Side-chain replacements in an antibody Fv modelled against a T5orf172 domain-containing protein

The target was a T5orf172 domain-containing protein from Bradyrhizobium stylosanthis.

Target sequence (residues cited without a prefix): MRQGMAHVYWFRLVTGEKIVGHKIGWAFDYRQRLRQFRAVSISALGGLQYQAHRFQALESARLAFKVEQGILRTFDQHRHRSNREVLTGIDTSQIETVWDRYIREVLFGRLPPRP

Starting Fv (heavy chain H: and light chain L:, each numbered sequentially): VH: QVQLVQSGAEVKKPGSSVKVSCKASGGTLIPYAVGWVRQAPGQGLEWVGSVVPVYDIVNYARKFQGRVTITADKSSNIAYMELTSLRFEDTAVYYCARVTITGRGPDMEILLIGMDVWGQGTTVTVSS VL: QSALTQPPSASGSPGQSVTISCTGTYNDPDVVIDFSWYQQHAGKVPKLMIFEDKYRPSGVPDRFSGSKSGNTASLTVSGLQAEDEADYYCSSYDPSVKQLVFGGGTKLTVL

A model of the two together, with the target as the first chain:
């Protein structure tokens, strides 16, 4: 695994304007990863498109992986059977709450108690 | 534990330039921004500008546009702020700070969240 | 041309609560503005107390709390102690100029 900076990313999967899923992953370069996903979209079949939504640069791939896995485990029952990095059946706002919790903990240490 | 160590105090004449360095030790400035904040004697905090080294993004407050250059050397973990055409009112303590950033939205706009690690400050005195 | 307006001073007695306000003049309902708060003791460097409106970095006592309503952020210091006497600055990211901006600062006095 490369040493140094990595990204945890959140892309939304859309058909037209409808969000059909959320891809949570990590990469050394999220922009390169997004280009790769977009390059394999099949527009003739109503094309699944990737919408960039959020990223966080982190000091290491280890941290990026820990955040990614923490988020995916939190939503384990929403993980797509064939692509375990894709979450379905949940709202953006539900994921944002958990994303913010993990990111803040990694960057700033502890979070305030939950209400 | 990251520390930011700035270069020493400077006494400069009006019309000259100053270049302040900010070195991170005990950690990296990647994946952060480096922000520059100044404080004139008895005054509040004033934003000067920032650099985001990993994305080569630099922004300067309008007040300093044309007189400030902010750079970073990712390999050495050093950021620099250079202010030219110095005036008496540029007398201040200049701080560097590590800035937490994030990207949001379809354009992945960079947002500056907060400055969690600060340098000790560099006093710049502009005097004839 | 953004500005954050803070009261120039605030005071309270030990054990009481003090709230410091910070009001932005930038009012675009399509833009979410997150606020940060910094504490600065005389002769010292600033310290981040609150980020993203309400969250505390590690090491900040929980008697410091932040909130936001509309374009007004609030810092509340409960159980006021003598060591809380300092200058407090709010800050936010202004998307129109792509910069952090600071309020004018509030001098908190513990009576």
């Amino acid at each position: 695994m490369r040493q140094g900076m990595a990204h945890v990313y959140w892309f939304r999967l859309v058909t037209g304007e409808k969000i059909v899923g959320h891809k949570i992953g990590w990469a050394f370069d999220y922009r390169q990863r997004l280009r790769q996903f977009r390059a394999v979209s099949i527009s003739a079949l109503g094309g699944l498109q990737y919408q960039a939504h959020r990223f966080q640069a982190l000091e290491s791939a280890r941290l990026a992986f820990k955040v990614e896995q923490g988020i995916l485990r939190t939503f384990d029952q929403h993980r797509h059977r064939s692509n375990r990095e894709v979450l379905t059946g949940i709202d953006t706002s539900q994921i944002e709450t958990v994303w913010d919790r993990y990111i803040r903990e990694v960057l700033f240490g502890r979070l305030p108690p939950r209400p | 534990q990251v520390q930011l160590v700035q270069s020493g105090a400077e006494v400069k004449k009006p019309g000259s330039s100053v270049k302040v360095s900010c070195k991170a030790s005990g950690g990296t400035l990647i994946p952060y921004a480096v922000g520059w904040v100044r404080q004139a004697p008895g005054q509040g905090l004033e934003w000067v500008g920032s650099v985001v080294p990993v994305y080569d993004i630099v922004n300067y407050a309008r007040k300093f546009q044309g007189r400030v250059t902010i750079t970073a050397d990712k390999s050495s973990n050093i950021a620099y702020m250079e202010l030219t055409s110095l005036r008496f009112e540029d007398t201040a303590v200049y701080y560097c700070a590590r800035v937490t950033i994030t990207g949001r939205g379809p354009d992945m706009e960079i947002l500056l969240i907060g400055m969690d690690v600060w340098g000790q400050g560099t006093t710049v005195t502009v005097s004839s | 041309q953004s500005a954050l307006t803070q009261p120039p001073s605030a005071s309270g007695s030990p054990g009481q609560s003090v709230t410091i306000s910070c009001t932005g003049t930038y009012n675009d309902p399509d833009v979410v503005i997150d606020f940060s708060w910094y504490q600065q003791h005389a002769g010292k460097v600033p310290k981040l107390m609150i980020f993203e409106d309400k969250y505390r970095p590690s090491g900040v006592p929980d008697r410091f709390s932040g909130s936001k309503s509309g374009n007004t952020a609030s810092l509340t210091v409960s159980g006021l102690q003598a060591e809380d006497e300092a200058d407090y600055y709010c800050s936010s990211y202004d998307p129109s100029v792509k910069q952090l901006v600071f309020g004018g600062g509030t001098k908190l006095t513990v009576l």

All structures and effects on binding were obtained by computation, and none was measured experimentally.

1. With H:G103Y/L:F51H, predicted affinity diminished relative to the starting sequence. H:G103, in CDR-H3, had formed a backbone-to-backbone hydrogen bond with the target strand at F55, while the framework residue L:F51 had rested against R104 and F108 on a target helix. The variant could not be placed on the target with confidence. A bulky ring at the glycine position or a smaller, more polar ring at the helix could each have been responsible. The parent sequence was kept.

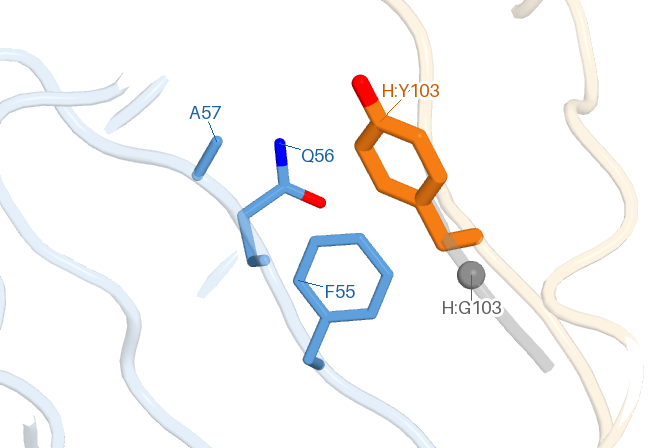
H:G103Y near F55, Q56 and A57, with the old side chain in gray, the new one in orange and target residues in blue. These views use one predicted model apiece and draw its polar contacts as dashes; some don't hold up in repeat predictions, and the text doesn't count them.

2. The replacement H:T100P, in CDR-H3, tended to improve binding in the model. Proline lay against L107 and F108 just as threonine had, and a hydrogen bond appeared elsewhere, between H:Y32 and E59. Its nonpolar ring probably suited this hydrophobic patch, and its restricted backbone may have steadied the loop. The variant became the parent sequence.

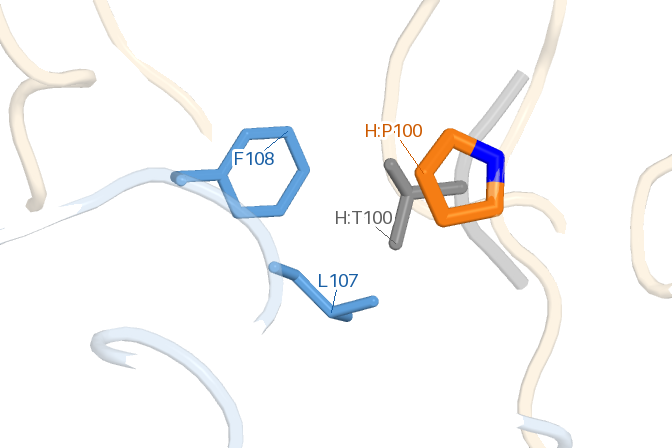
H:T100P beside L107 and F108.

3. The variant L:F51W matched the parent sequence in predicted affinity. Tryptophan preserved the contacts of phenylalanine with R104 and F108. The site apparently had room for a larger aromatic ring but gained nothing from it, and phenylalanine was retained.

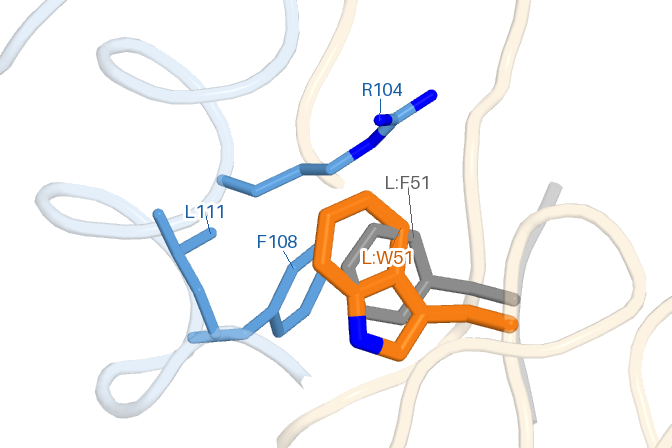
L:F51W with R104, F108 and L111.

4. Checked in silico, H:R104W/L:Y55D looked like a downgrade in binding. In CDR-H3, tryptophan maintained the contact with R54 while removing the proximity of like charges. In CDR-L2, aspartate exchanged the tyrosine's hydrogen bond to the target's R104 for a salt bridge, but L:K54 now lay near that same positive charge. This repulsion, or the loss of the tyrosine ring, may have outweighed the apparent electrostatic gains. The replacements were not tested separately, and neither was carried forward.

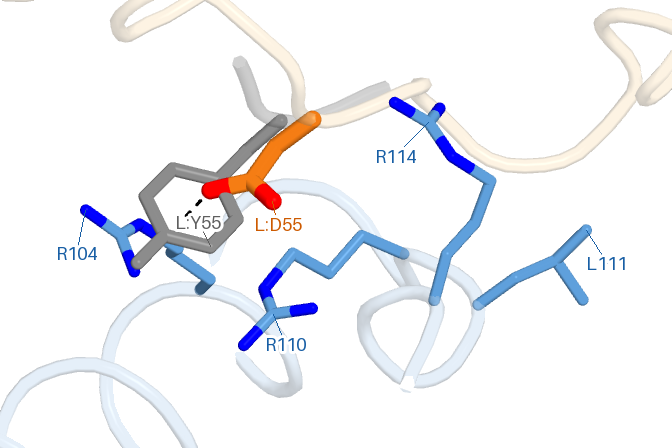
L:Y55D with the target's R104, R110, L111 and R114.

5. L:F51K amounted to a loss in predicted binding. Lysine still reached F108 but no longer touched R104, a plausible consequence of putting a flexible, positive side chain beside an arginine. Elsewhere, H:I101 gained contacts with F55 and A57, including a backbone hydrogen bond to the latter, while H:P31 lost A57. These shifts evidently did not compensate, and the parent sequence stood.

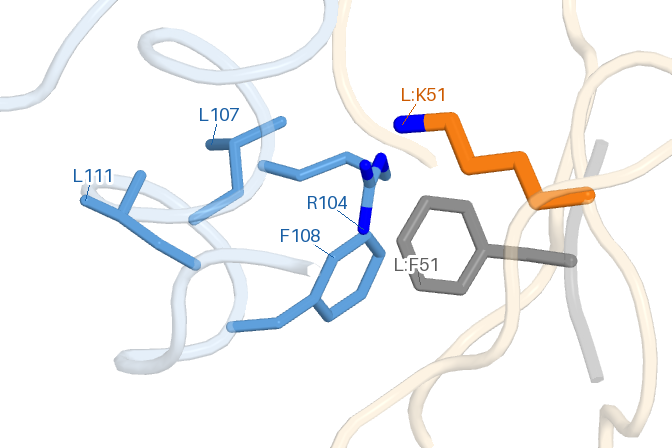
L:F51K with R104, L107, F108 and L111.

6. With H:G103E, computed affinity fell below that of the parent sequence. Glutamate kept the backbone bond to F55 and added packing on that residue, hydrogen bonds to H7 and Y30, and a salt bridge with R31. However, H:M108 shifted from H53 and R54 toward R31, and L:P57 lost contact with F108. The cost of accommodating a side chain and partly burying its charge may have exceeded the value of the new bonds. Glycine was retained.

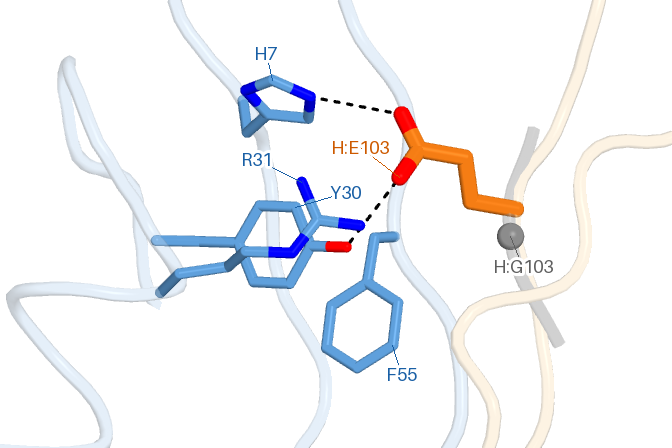
H:G103E among H7, Y30, R31 and F55.

7. The pair H:M108P/L:S58N tended to strengthen modelled binding. In CDR-H3, methionine had spread across F11, Y30 and the strand from A52 to F55, whereas proline touched only F55. In CDR-L2, asparagine kept the serine's backbone bond to F108 but lost its contact with G109. The hydrogen bond from H:T102 to the F55 backbone and the contact of L:P57 with F108 also disappeared. These losses did not explain the gain. Proline may have stiffened the loop favorably, but neither replacement could be credited alone. Both entered the parent sequence.

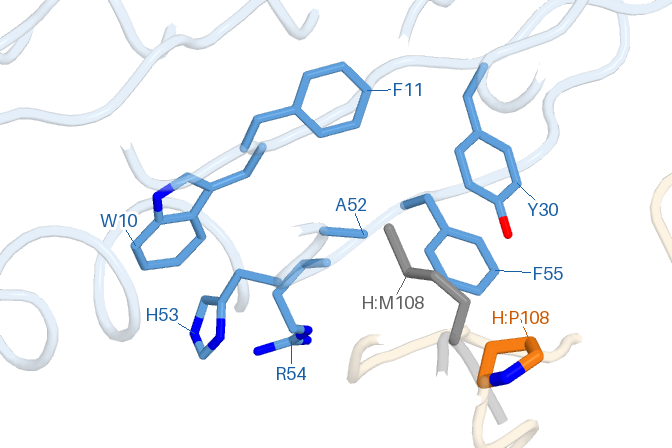
H:M108P with F11, Y30 and the stretch from A52 to F55.

8. When H:G103E was introduced into this new parent sequence, predicted affinity decreased sharply. Glutamate again kept the backbone bond, lay against F55 and hydrogen-bonded to H7, but it made no bond to Y30 or R31. Both H:Y55 and H:I110 lost their contact with F55. An unpaired charge that displaced neighboring side chains would account for the larger penalty. Taken with trials 1 and 6, this suggested that the position was best left without a side chain, and glycine stayed.

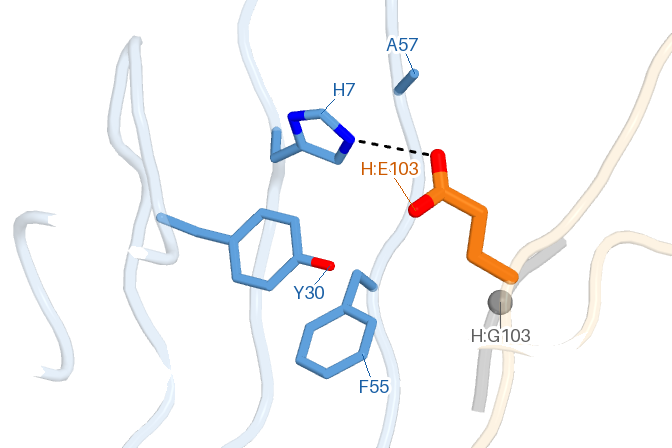
H:G103E with H7, Y30, F55 and A57.

9. In silico, H:Y55W/L:K54L looked like a large setback for binding. H:Y55, in CDR-H2, had hydrogen-bonded to H7 and lain against F55. Tryptophan touched H7, R31 and F55 but lacked the hydrogen bond. H:T102 regained its bond to the F55 backbone and H:P108 reached Y30 and A52, while H:I110 left F55. Neither lysine nor leucine at L:54, in CDR-L2, contacted the target consistently. Loss of the tyrosine hydroxyl was thus the more obvious explanation, although an indirect light-chain effect could not be excluded. Neither replacement was kept.

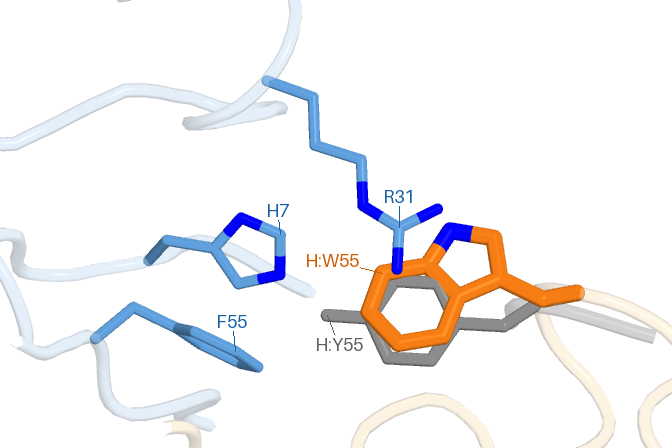
H:Y55W with H7, R31 and F55, the old binder being superimposed on the new pose.

10. H:P108R/H:I113A represented a severe downgrade in predicted binding. These CDR-H3 residues had supplied nonpolar contacts with F55 and F108, respectively, and without them no reliable binding arrangement emerged. Arginine brought flexibility and positive charge to a region containing R31 and R54, while alanine removed most of a hydrophobic side chain. Either could have unsettled the complex, and the parent sequence was unchanged.

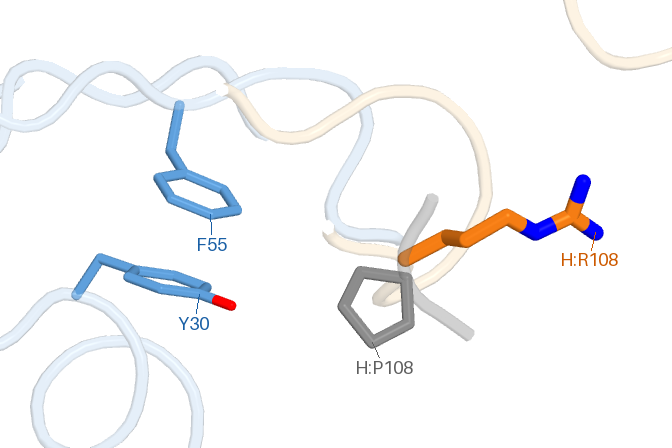
H:P108R near Y30 and F55.

11. With H:G105I, in CDR-H3, expected affinity dropped far below that of the parent sequence. The backbone-to-backbone bond with H53 survived and isoleucine added contacts with A52 and H53, but H:P108 came away from F55. A β-branched side chain may have distorted a loop shape that depended on the conformational freedom of glycine. The replacement was discarded.

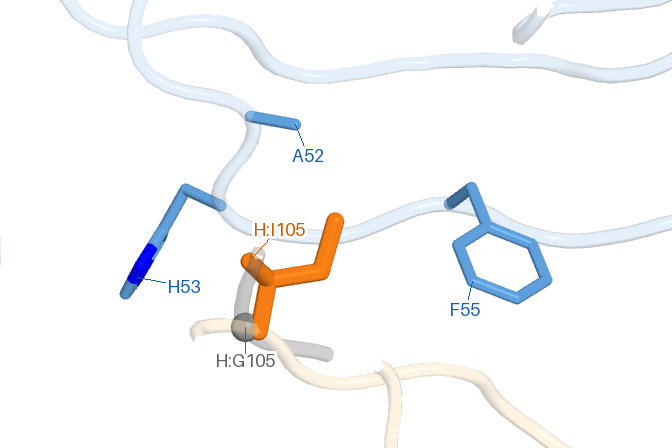
H:G105I with A52, H53 and F55.

12. L:F51M tended to weaken computed binding, and by a wide margin. Methionine still touched R104 and F108, yet H:I113 lost its contact with F108 and L:N58 lost its backbone bond to the same residue. Since tryptophan had been tolerated here and lysine had not, a broad, rigid aromatic face seemed necessary to position this helix against both chains. Hydrophobicity alone appeared insufficient, and phenylalanine remained.

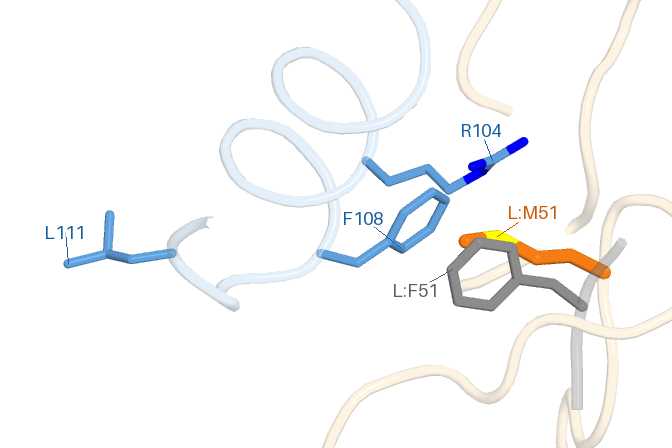
L:F51M with R104, F108 and L111.

13. For the CDR-H1 variant H:Y32T, predicted affinity decreased relative to the parent sequence. Tyrosine had both lain against and hydrogen-bonded to E59, in a target loop, whereas threonine made no lasting contact with the target. Although it also carried a hydroxyl, it was probably too short to bridge the gap. Tyrosine was kept.

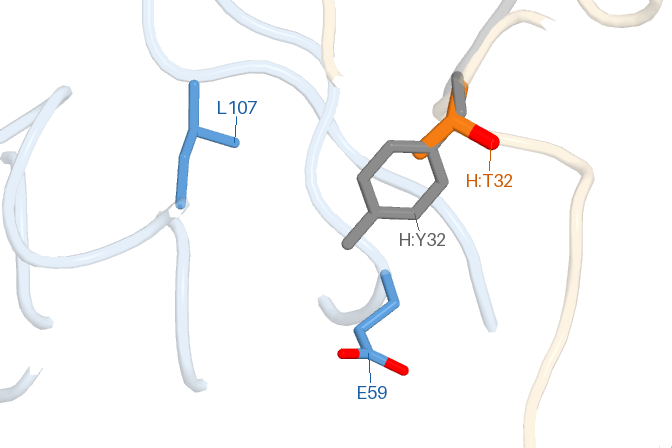
H:Y32T with E59 and L107.

14. Evaluated in silico, H:I101V appeared to make essentially no difference to binding. This CDR-H3 residue hydrogen-bonded to Q56 through its backbone, and valine did so as well. Shortening a side chain that made no steady target contact of its own presumably cost little. The parent sequence was retained.

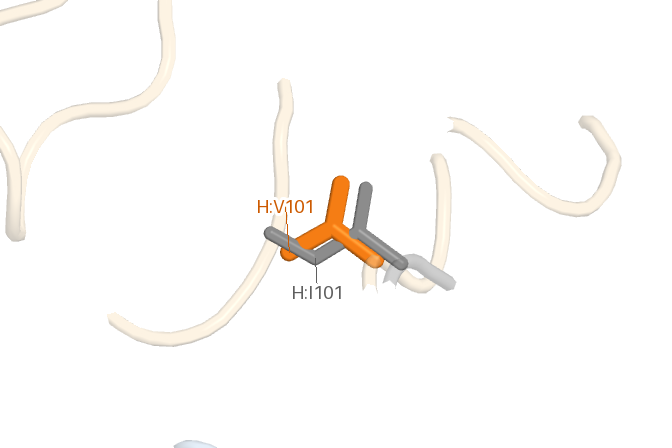
H:I101V, with no target residue close enough to be drawn.

15. L:Y55W was a step down in predicted binding. Tryptophan remained against the target's R104 but did not reproduce the tyrosine's hydrogen bond to it. The aspartate in trial 4, tested alongside another replacement, had offered a polar partner without a ring and had also fared worse. Together these results suggested that the arginine was best served by an aromatic face and a hydroxyl in one residue, and tyrosine was kept.

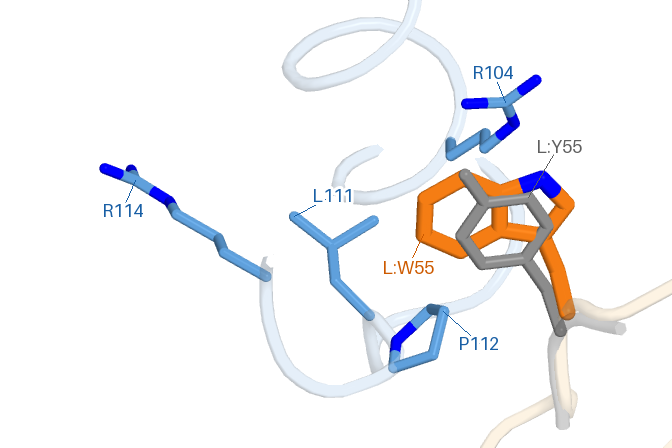
L:Y55W with R104, L111, P112 and R114.

16. With H:I101F, predicted affinity improved over the parent sequence. Phenylalanine preserved the backbone bond to Q56 and added contact with A57, which isoleucine and valine had not reached in this background. The backbone of H:D107 also gained a hydrogen bond to R31. The longer ring probably covered additional nonpolar surface, enough with the new bond to offset the departure of H:Y32 from E59 and of H:I110 from F55. The replacement was carried forward.

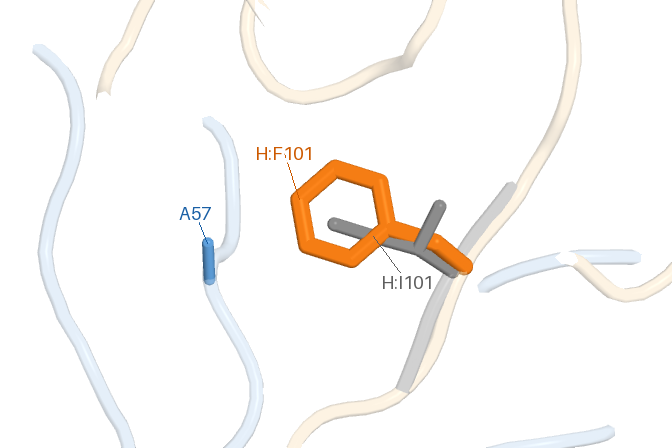
H:I101F beside A57.

The best design combined H:T100P/H:I101F/H:M108P/L:S58N. Its predicted binding was far better than that of the starting Fv, and its interface was modelled with confidence.

Final Fv: VH: QVQLVQSGAEVKKPGSSVKVSCKASGGTLIPYAVGWVRQAPGQGLEWVGSVVPVYDIVNYARKFQGRVTITADKSSNIAYMELTSLRFEDTAVYYCARVPFTGRGPDPEILLIGMDVWGQGTTVTVSS VL: QSALTQPPSASGSPGQSVTISCTGTYNDPDVVIDFSWYQQHAGKVPKLMIFEDKYRPNGVPDRFSGSKSGNTASLTVSGLQAEDEADYYCSSYDPSVKQLVFGGGTKLTVL

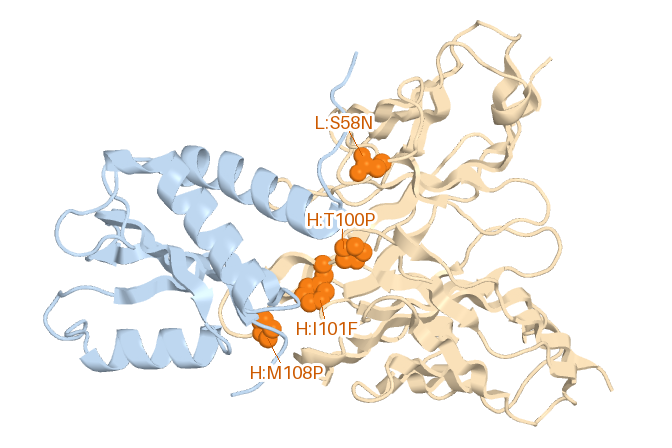
The whole final complex, with the target in pale blue, the binder in pale orange and side chains that differ from the start as orange spheres.

The predictions favored a binder that engaged two surfaces of this target. The first was the strand from A52 to L58, which CDR-H3 held largely through backbone hydrogen bonds, from H:G105 to H53, H:G103 to F55 and H:F101 to Q56. They favored glycine at H:103 and H:105, an aromatic ring at H:101 to reach A57, and proline at H:108 against F55, although that proline was only introduced together with L:N58. Alongside, H:Y55 supplied a hydrogen bond to H7, while H:I30, H:P31 and H:V54 covered M5.

The second surface was the helix bearing R104 and F108. Here the models favored nonpolar residues around F108, notably proline at H:100 and a large aromatic ring at L:51, with H:I113 beside them. The target's R104 was met by the ring and hydroxyl of L:Y55 and by a salt bridge from L:E52.

The predictions argued against adding side chains at the two CDR-H3 glycines, placing flexible or positive residues at L:51, shortening H:Y32, or exchanging hydrogen-bonding tyrosines for tryptophan. Additional contacts, salt bridges included, did not reliably improve modelled binding when they disturbed the existing fit around F55 and F108.